# Antibody design against L-dopachrome isomerase

The target was L-dopachrome isomerase from Sedentaria: MPQFIINTNVPKAEIPPNMMAEVSELVSKLVGKPETYVATHVLPDQLMTFGGTTGRCALCTLYCIGKIGQEENKRYTAALMEKINRELKIDVDRMYIYYVDQERANVGWNGTTFA

The starting antibody Fv, numbered sequentially along its heavy (H:) and light (L:) chains, was: VH: EVQLQQSGAELVKPGASVKLSCTASGFTFIKYEIHWVKQRPEQGLEWIGRIYPFRGKIRYDPKFQGKATITADTSSNSAYLQVSSLTSEDTAVYYCARMPESDTDEGYWGQGTSVTVSS VL: DIQMTQTTSSLSASLGDRVTISCRASQDVYKYVNWYQQKPDGTVKLLIYYTNKLQSGVPSRFSGSGSGTDYSLTISNLEQEDVATYFCQQFILSPYTFGGGTKLEIK

Predicted starting complex, target first:
Amino acid sequence: MPQFIINTNVPKAEIPPNMMAEVSELVSKLVGKPETYVATHVLPDQLMTFGGTTGRCALCTLYCIGKIGQEENKRYTAALMEKINRELKIDVDRMYIYYVDQERANVGWNGTTFA
Amino acid sequence: EVQLQQSGAELVKPGASVKLSCTASGFTFIKYEIHWVKQRPEQGLEWIGRIYPFRGKIRYDPKFQGKATITADTSSNSAYLQVSSLTSEDTAVYYCARMPESDTDEGYWGQGTSVTVSS
Amino acid sequence: DIQMTQTTSSLSASLGDRVTISCRASQDVYKYVNWYQQKPDGTVKLLIYYTNKLQSGVPSRFSGSGSGTDYSLTISNLEQEDVATYFCQQFILSPYTFGGGTKLEIK
């Protein structure tokens, strides 16, 4: 089920208070799964570089059971990077998003798996 | 056949509250969001909010926070909209709808419920 | 909030015409746009979802297109039953705002 993780060197104090709620909704819309299954995680204050420099950057991962593919990922990348740029002032060429297509049997939730 | 059946017209006094119902059939109620939409006379459509009946996840347009309360009852496949502290500005038709949630989800609307607020 | 703008509030056309109704979003909505028809009796139906996908039971003379901020609904071969008000809606981020509507009449 959808999990979106953002590692960034942006300070915690600069994370907009509504960002996690808006990113949660955006992920739900993009992958087409109910928001009740979406988890979002922002890890601020990280020791990071991108291209050998310490300016604002992000390393992200989107996990999902299905809905991961060549064309879908292009759409997700455009929308998610625009959102992160607006919220955190990170240039889109200083982000990576890695996409993980999860197996149903390998995702636990509510005392069981999605198998 | 997907259907959303709404409760009947309401004539209510200013300051009161009204609770409107929307009963779903023809689809698995807990799998889909139910949305509420307001339309004042001779005006356009305004999105009020939505509920995901499984776990009761709710979102509102901020301008309806405190004015509108959306709930659901999974045992009766029904969603509800309560509108409080009624004024003449709350006179409208209120629709419930199952709206597209992605590039594959289709949508269906209820017939609407007319609410008239008169002194 | 994302604003949806339909600059044409009313439009008059003849039977058999091709009609295009436009909608502009205040920011990119990534094709998350729906089109609705409201008949004079108040009945509302989905016509097109996700820019260009036809709702089941809707005649193929209805079509949608667009990307970025600019979207449109096209009705080919206009029929009398198409007299209605047409609304666009974005559904990428709440509040899921509607355009102001375009009223279509047959002259």

All structures and binding changes were predicted by computer, not measured in the laboratory.

## The light-chain tyrosines

The first variant was L:Y30T + L:Y96F. L:Y30, in CDR-L1, had rested against the target's A79 and E82 and hydrogen-bonded to E82. L:Y96, in CDR-L3, had lain against E25 and K29, with a hydrogen bond to E25. The result was a large predicted loss, with no reliable binding geometry. Removing the ring at L:30, the hydroxyl at L:96, or both may have been responsible.

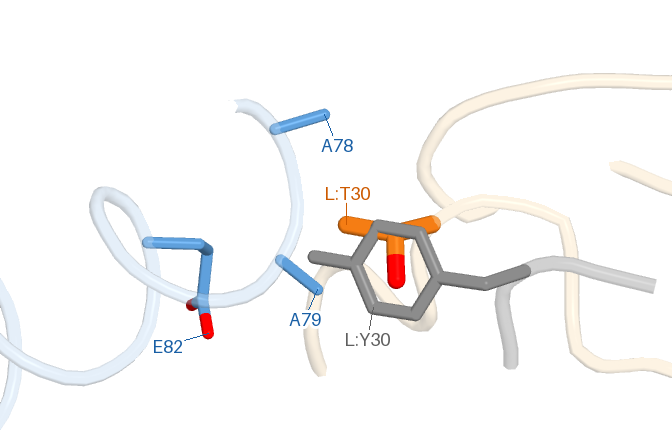
L:Y30T beside A78, A79 and E82, with the old side chain gray, the new one orange and target residues blue. Each close-up shows one of several predicted models, with close polar atoms joined by dashes; the description keeps to bonds found in a majority of the models.

L:Y32W altered a CDR-L1 tyrosine that touched K29 and L30 and hydrogen-bonded to R75 and the K29 backbone. It was predicted to be damaging, and the antibody could not be placed with confidence. The larger indole probably fitted poorly between these target residues.

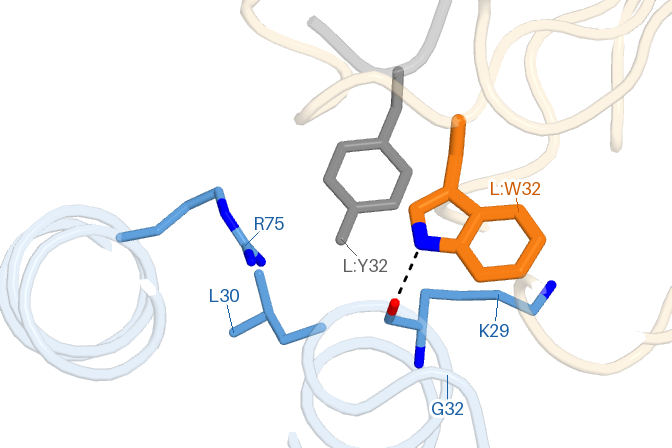
L:Y32W with target residues K29, L30, G32 and R75.

## Heavy-chain loops and neighboring light-chain sites

Next came H:R50E + H:F54Y + H:R59E + H:D103S. In CDR-H2, H:R50 had formed salt bridges with E25 and E35, while H:R59 paired with E35, leaned on E25 and hydrogen-bonded to the A21 backbone. H:F54 had contacted Y37 and W109, and H:D103 only grazed R75. A large predicted loss followed, leaving the complex poorly defined. Repulsion between the new glutamates and the acidic E25/E35 patch is a likely cause, although no mutation was isolated.

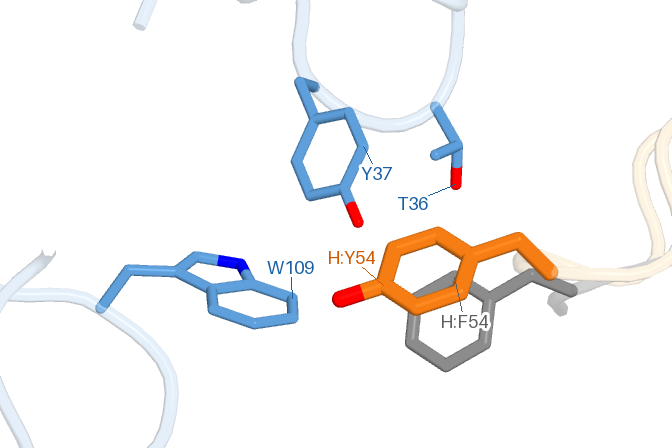
H:F54Y near T36, Y37 and W109, superimposed on the template's pose.

In H:K57Y + L:Y30A + L:Y32Q + L:S94E, the heavy-chain lysine had no lasting target contact. The two tyrosines had covered A79/E82 and K29/L30, and L:S94 had hydrogen-bonded to E25 through both backbone and side chain. The combination was predicted to be severely damaging and yielded no dependable structure. It removed two contacting rings and put an acid beside E25, either of which could have disrupted the interface.

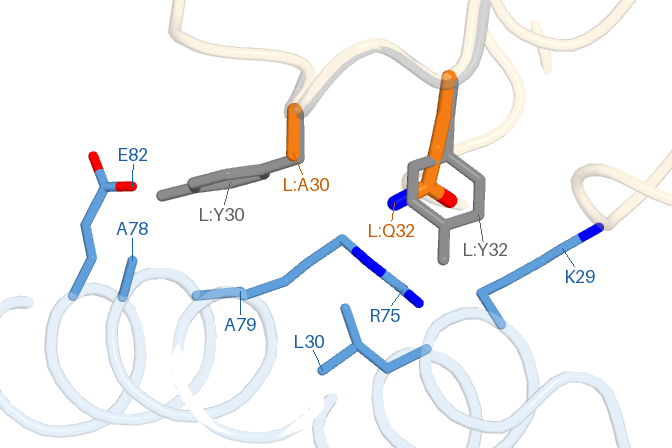
L:Y32Q and L:Y30A overlaid on the template's pose, with K29, L30, R75, A78, A79 and E82.

H:F54D + H:E101T + H:D103N + L:F91L replaced the ring against Y37 and W109, two CDR-H3 acids that brushed K29 and R75, and a residue whose backbone bonded to K29. This gave a predicted loss and an uncertain binding mode. Reduced aromatic packing or weaker attraction to the target's basic residues may have contributed.

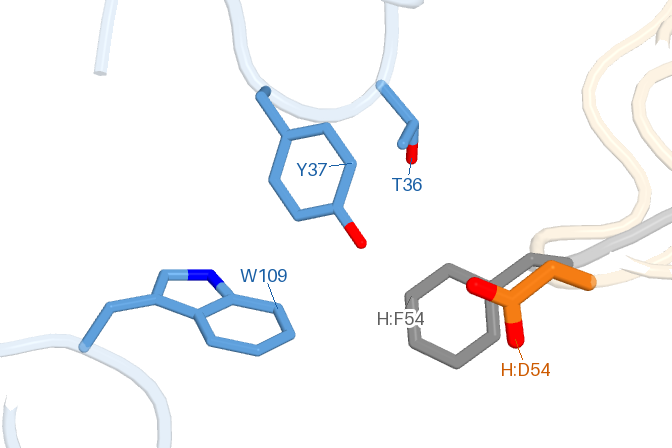
H:F54D beside T36, Y37 and W109, shown in the template's pose.

## The surface around E25, K29 and E35

H:K57F changed the CDR-H2 lysine that lacked a steady partner. It was predicted to be advantageous and became the template. The new ring lay against E35, and H:R55 picked up a contact with T36, although L:Y32 lost touch with L30. Even a glutamate offers nonpolar carbon atoms, and phenylalanine probably helped by covering them.

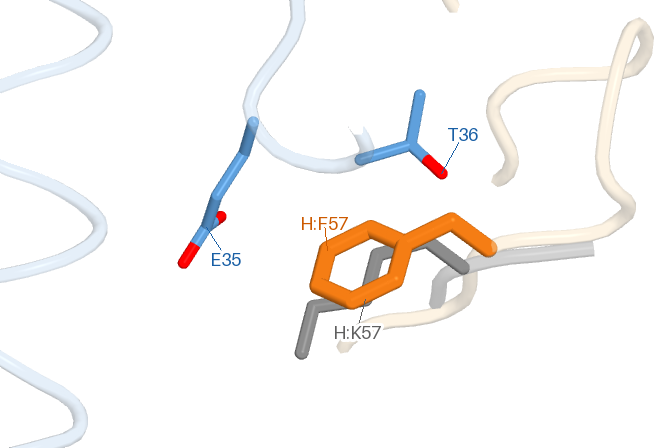
H:K57F with target residues E35 and T36.

The variant H:R50W + L:Y96D replaced the arginine bridging E25 and E35 and the tyrosine contacting E25 and K29. The predicted loss was large, and no clear arrangement of the complex emerged. Tryptophan may have crowded this polar site, while aspartate could have repelled E25.

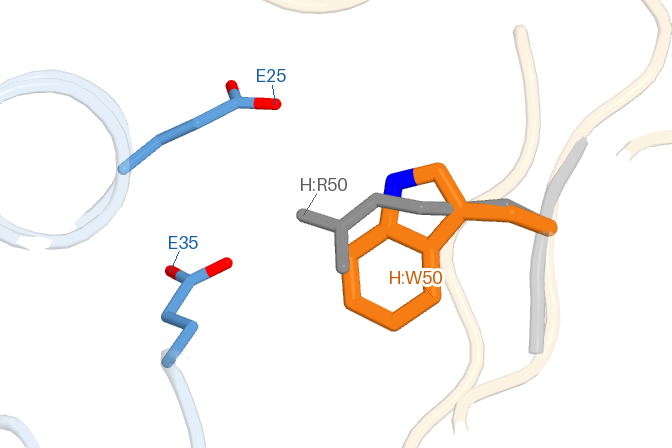
H:R50W near E25 and E35, superimposed on the template's pose.

L:Y32R + L:F91M + L:S94F + L:Y96N altered residues that together held K29 and E25 through hydrogen bonds and packing. These mutations were predicted to be very damaging, and the antibody's placement was unreliable. Plausible causes included the loss of two hydroxyls directed at E25 and a new positive charge near K29 and R75.

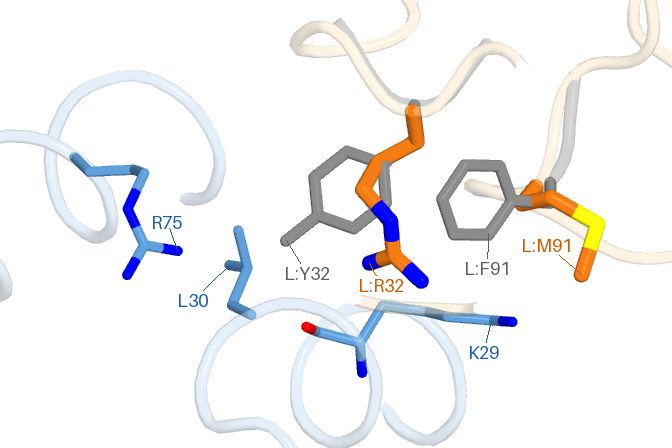
L:Y32R and L:F91M overlaid on the template's pose, with K29, L30 and R75.

H:E33Y + L:Y32F changed a CDR-H1 glutamate with no persistent target contact and the tyrosine that touched K29 and bonded to its backbone. The pair brought a predicted gain and was carried forward. H:Y33 hydrogen-bonded to the E35 backbone, while L:F32 stayed against K29 without its former hydrogen bond. Salt bridges appeared from H:R59 to E25 and from H:E101 to K29, although H:R50 now sat near the like charge of K29. The added bonds may have outweighed these costs, and the L:32 hydroxyl was apparently dispensable in this setting.

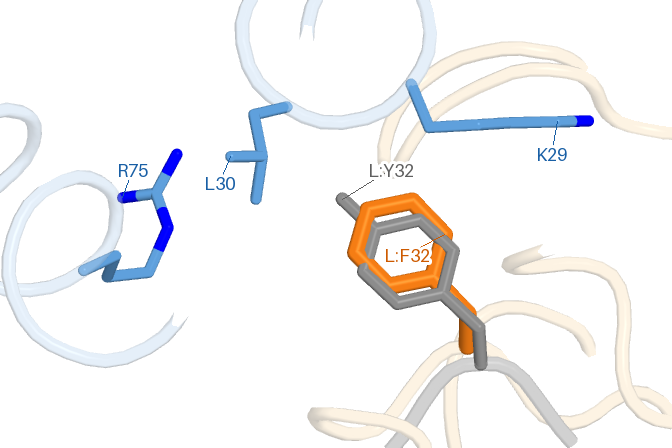
L:Y32F beside K29, L30 and R75.

Before H:R50K + H:R55N + H:I58L + H:D103E was introduced, H:R50 paired with E25 and E35 and H:R55 touched W109. Neither H:I58 nor H:D103 engaged the target consistently. Predicted to be advantageous, this variant became the template. H:E103 formed a salt bridge with R75, presumably through its longer reach, and H:N55 hydrogen-bonded to T36. H:L58 still had no steady partner. H:K50 lost both salt bridges and remained near K29, and H:F54 left W109. The new polar contacts may have compensated, but no single mutation could be credited.

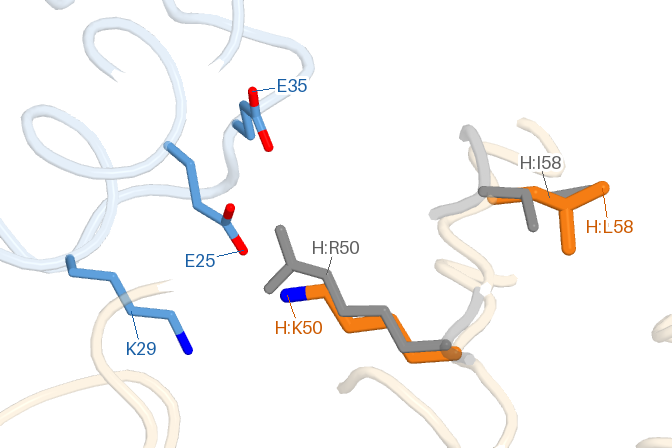
H:R50K and H:I58L with target residues E25, K29 and E35.

## Aromatic and aliphatic packing sites

H:Y52F + L:Y30F removed two hydroxyls. H:Y52 had rested on P34 and T36, while L:Y30 touched A79 and hydrogen-bonded to E82. Another predicted gain resulted, and both mutations were retained. H:F52 kept the same partners, and L:F30 spread across A78, A79 and E82, though L:I92 lost a contact with K29. Small alanines leave a flat, nonpolar patch on a helix, which may have suited a purely hydrophobic ring. The two mutations were not tested separately.

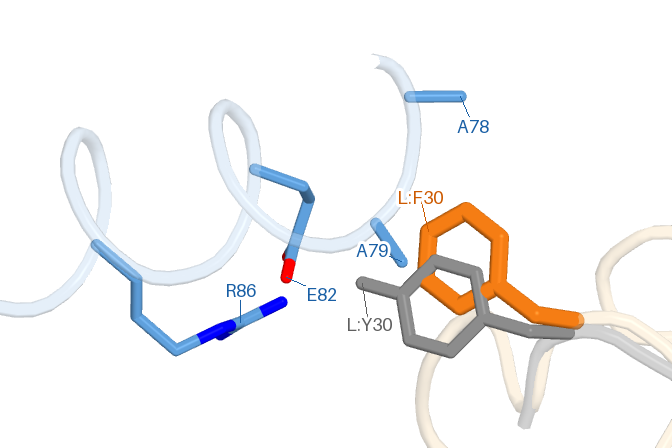
L:Y30F beside A78, A79, E82 and R86.

L:Y50W + L:I92E changed a CDR-L2 tyrosine that only skimmed R75 and the CDR-L3 isoleucine lying against L26. The outcome was a large predicted loss, with no trustworthy model of the complex. A carboxylate would be costly to bury against leucine, though the bulkier tryptophan may also have interfered.

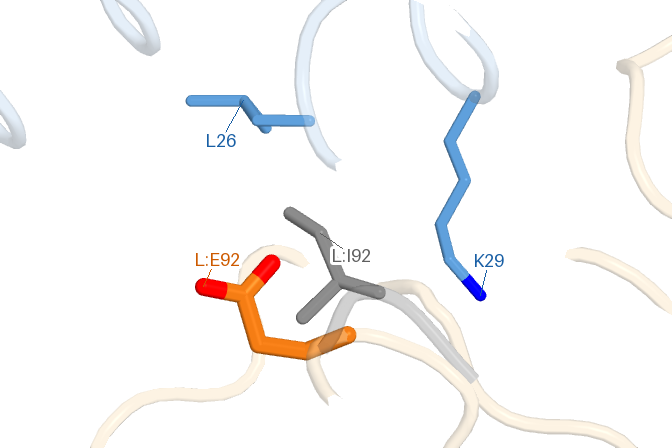
L:I92E with target residues L26 and K29.

L:F91G removed the side chain of a residue that bonded to K29 through its backbone. The mutation was predicted to be damaging. That hydrogen bond survived, so the contacts did not explain the result. The ring may have supported CDR-L3, which glycine would leave more flexible.

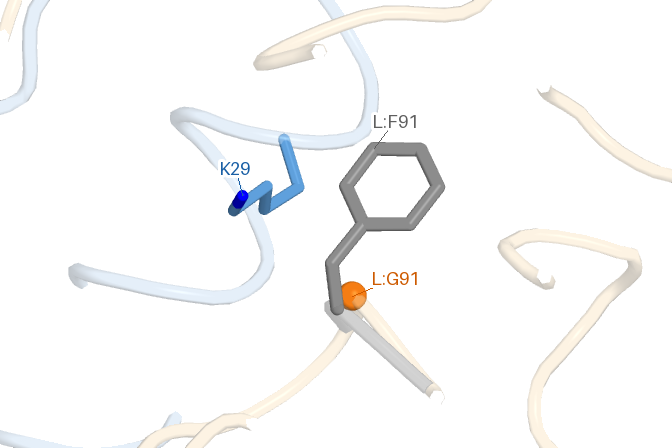
L:F91G beside the target's K29.

L:F30N put a small polar residue in place of the ring covering A78, A79 and E82. It produced a predicted loss. L:N30 touched only A79, while L:D28 gained contact with E82 and L:Y96 hydrogen-bonded to K29. These additions apparently did not make up for the reduced coverage of the helix.

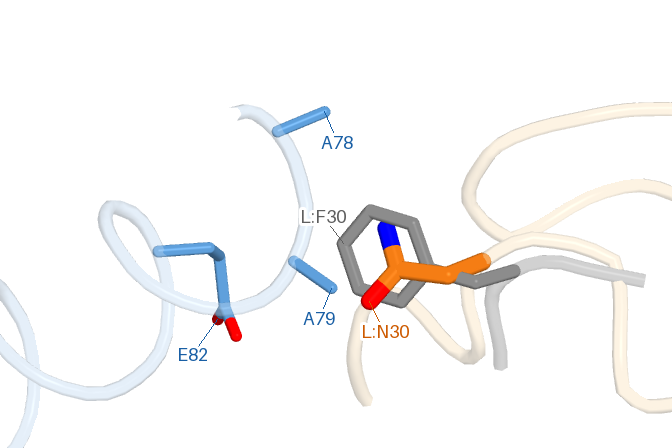
L:F30N with target residues A78, A79 and E82.

## What the predictions favor

The best design combined H:E33Y + H:R50K + H:Y52F + H:R55N + H:K57F + H:I58L + H:D103E + L:Y30F + L:Y32F. It had a confidently modelled interface and a large predicted gain over the start.

Its sequence was: VH: EVQLQQSGAELVKPGASVKLSCTASGFTFIKYYIHWVKQRPEQGLEWIGKIFPFNGFLRYDPKFQGKATITADTSSNSAYLQVSSLTSEDTAVYYCARMPESETDEGYWGQGTSVTVSS VL: DIQMTQTTSSLSASLGDRVTISCRASQDVFKFVNWYQQKPDGTVKLLIYYTNKLQSGVPSRFSGSGSGTDYSLTISNLEQEDVATYFCQQFILSPYTFGGGTKLEIK

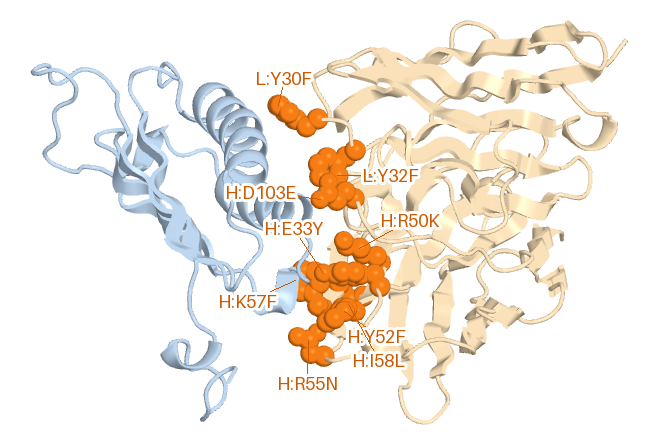
The whole complex, with the target pale blue, the antibody pale orange and side chains differing from the start as orange spheres.

The predictions favored phenylalanine at L:30 over A78/A79/E82, at L:32 against K29/L30, at H:52 on P34/T36 and at H:57 on E35, together with aliphatic L:I92 against L26. Polar contacts complemented this packing. L:S94 and L:Y96 offered hydroxyls to E25, H:Y33 bonded to the E35 backbone, and basic H:R59 paired with both glutamates. Acidic H:E101 and H:E103 met K29 and R75, while the backbone of L:F91 held K29.

Single mutations argued against tryptophan at L:32, glycine at L:91 and asparagine at L:30. Combined variants suggested, less conclusively, avoiding acids that face E25, E35 or L26, and keeping the hydroxyls directed at E25.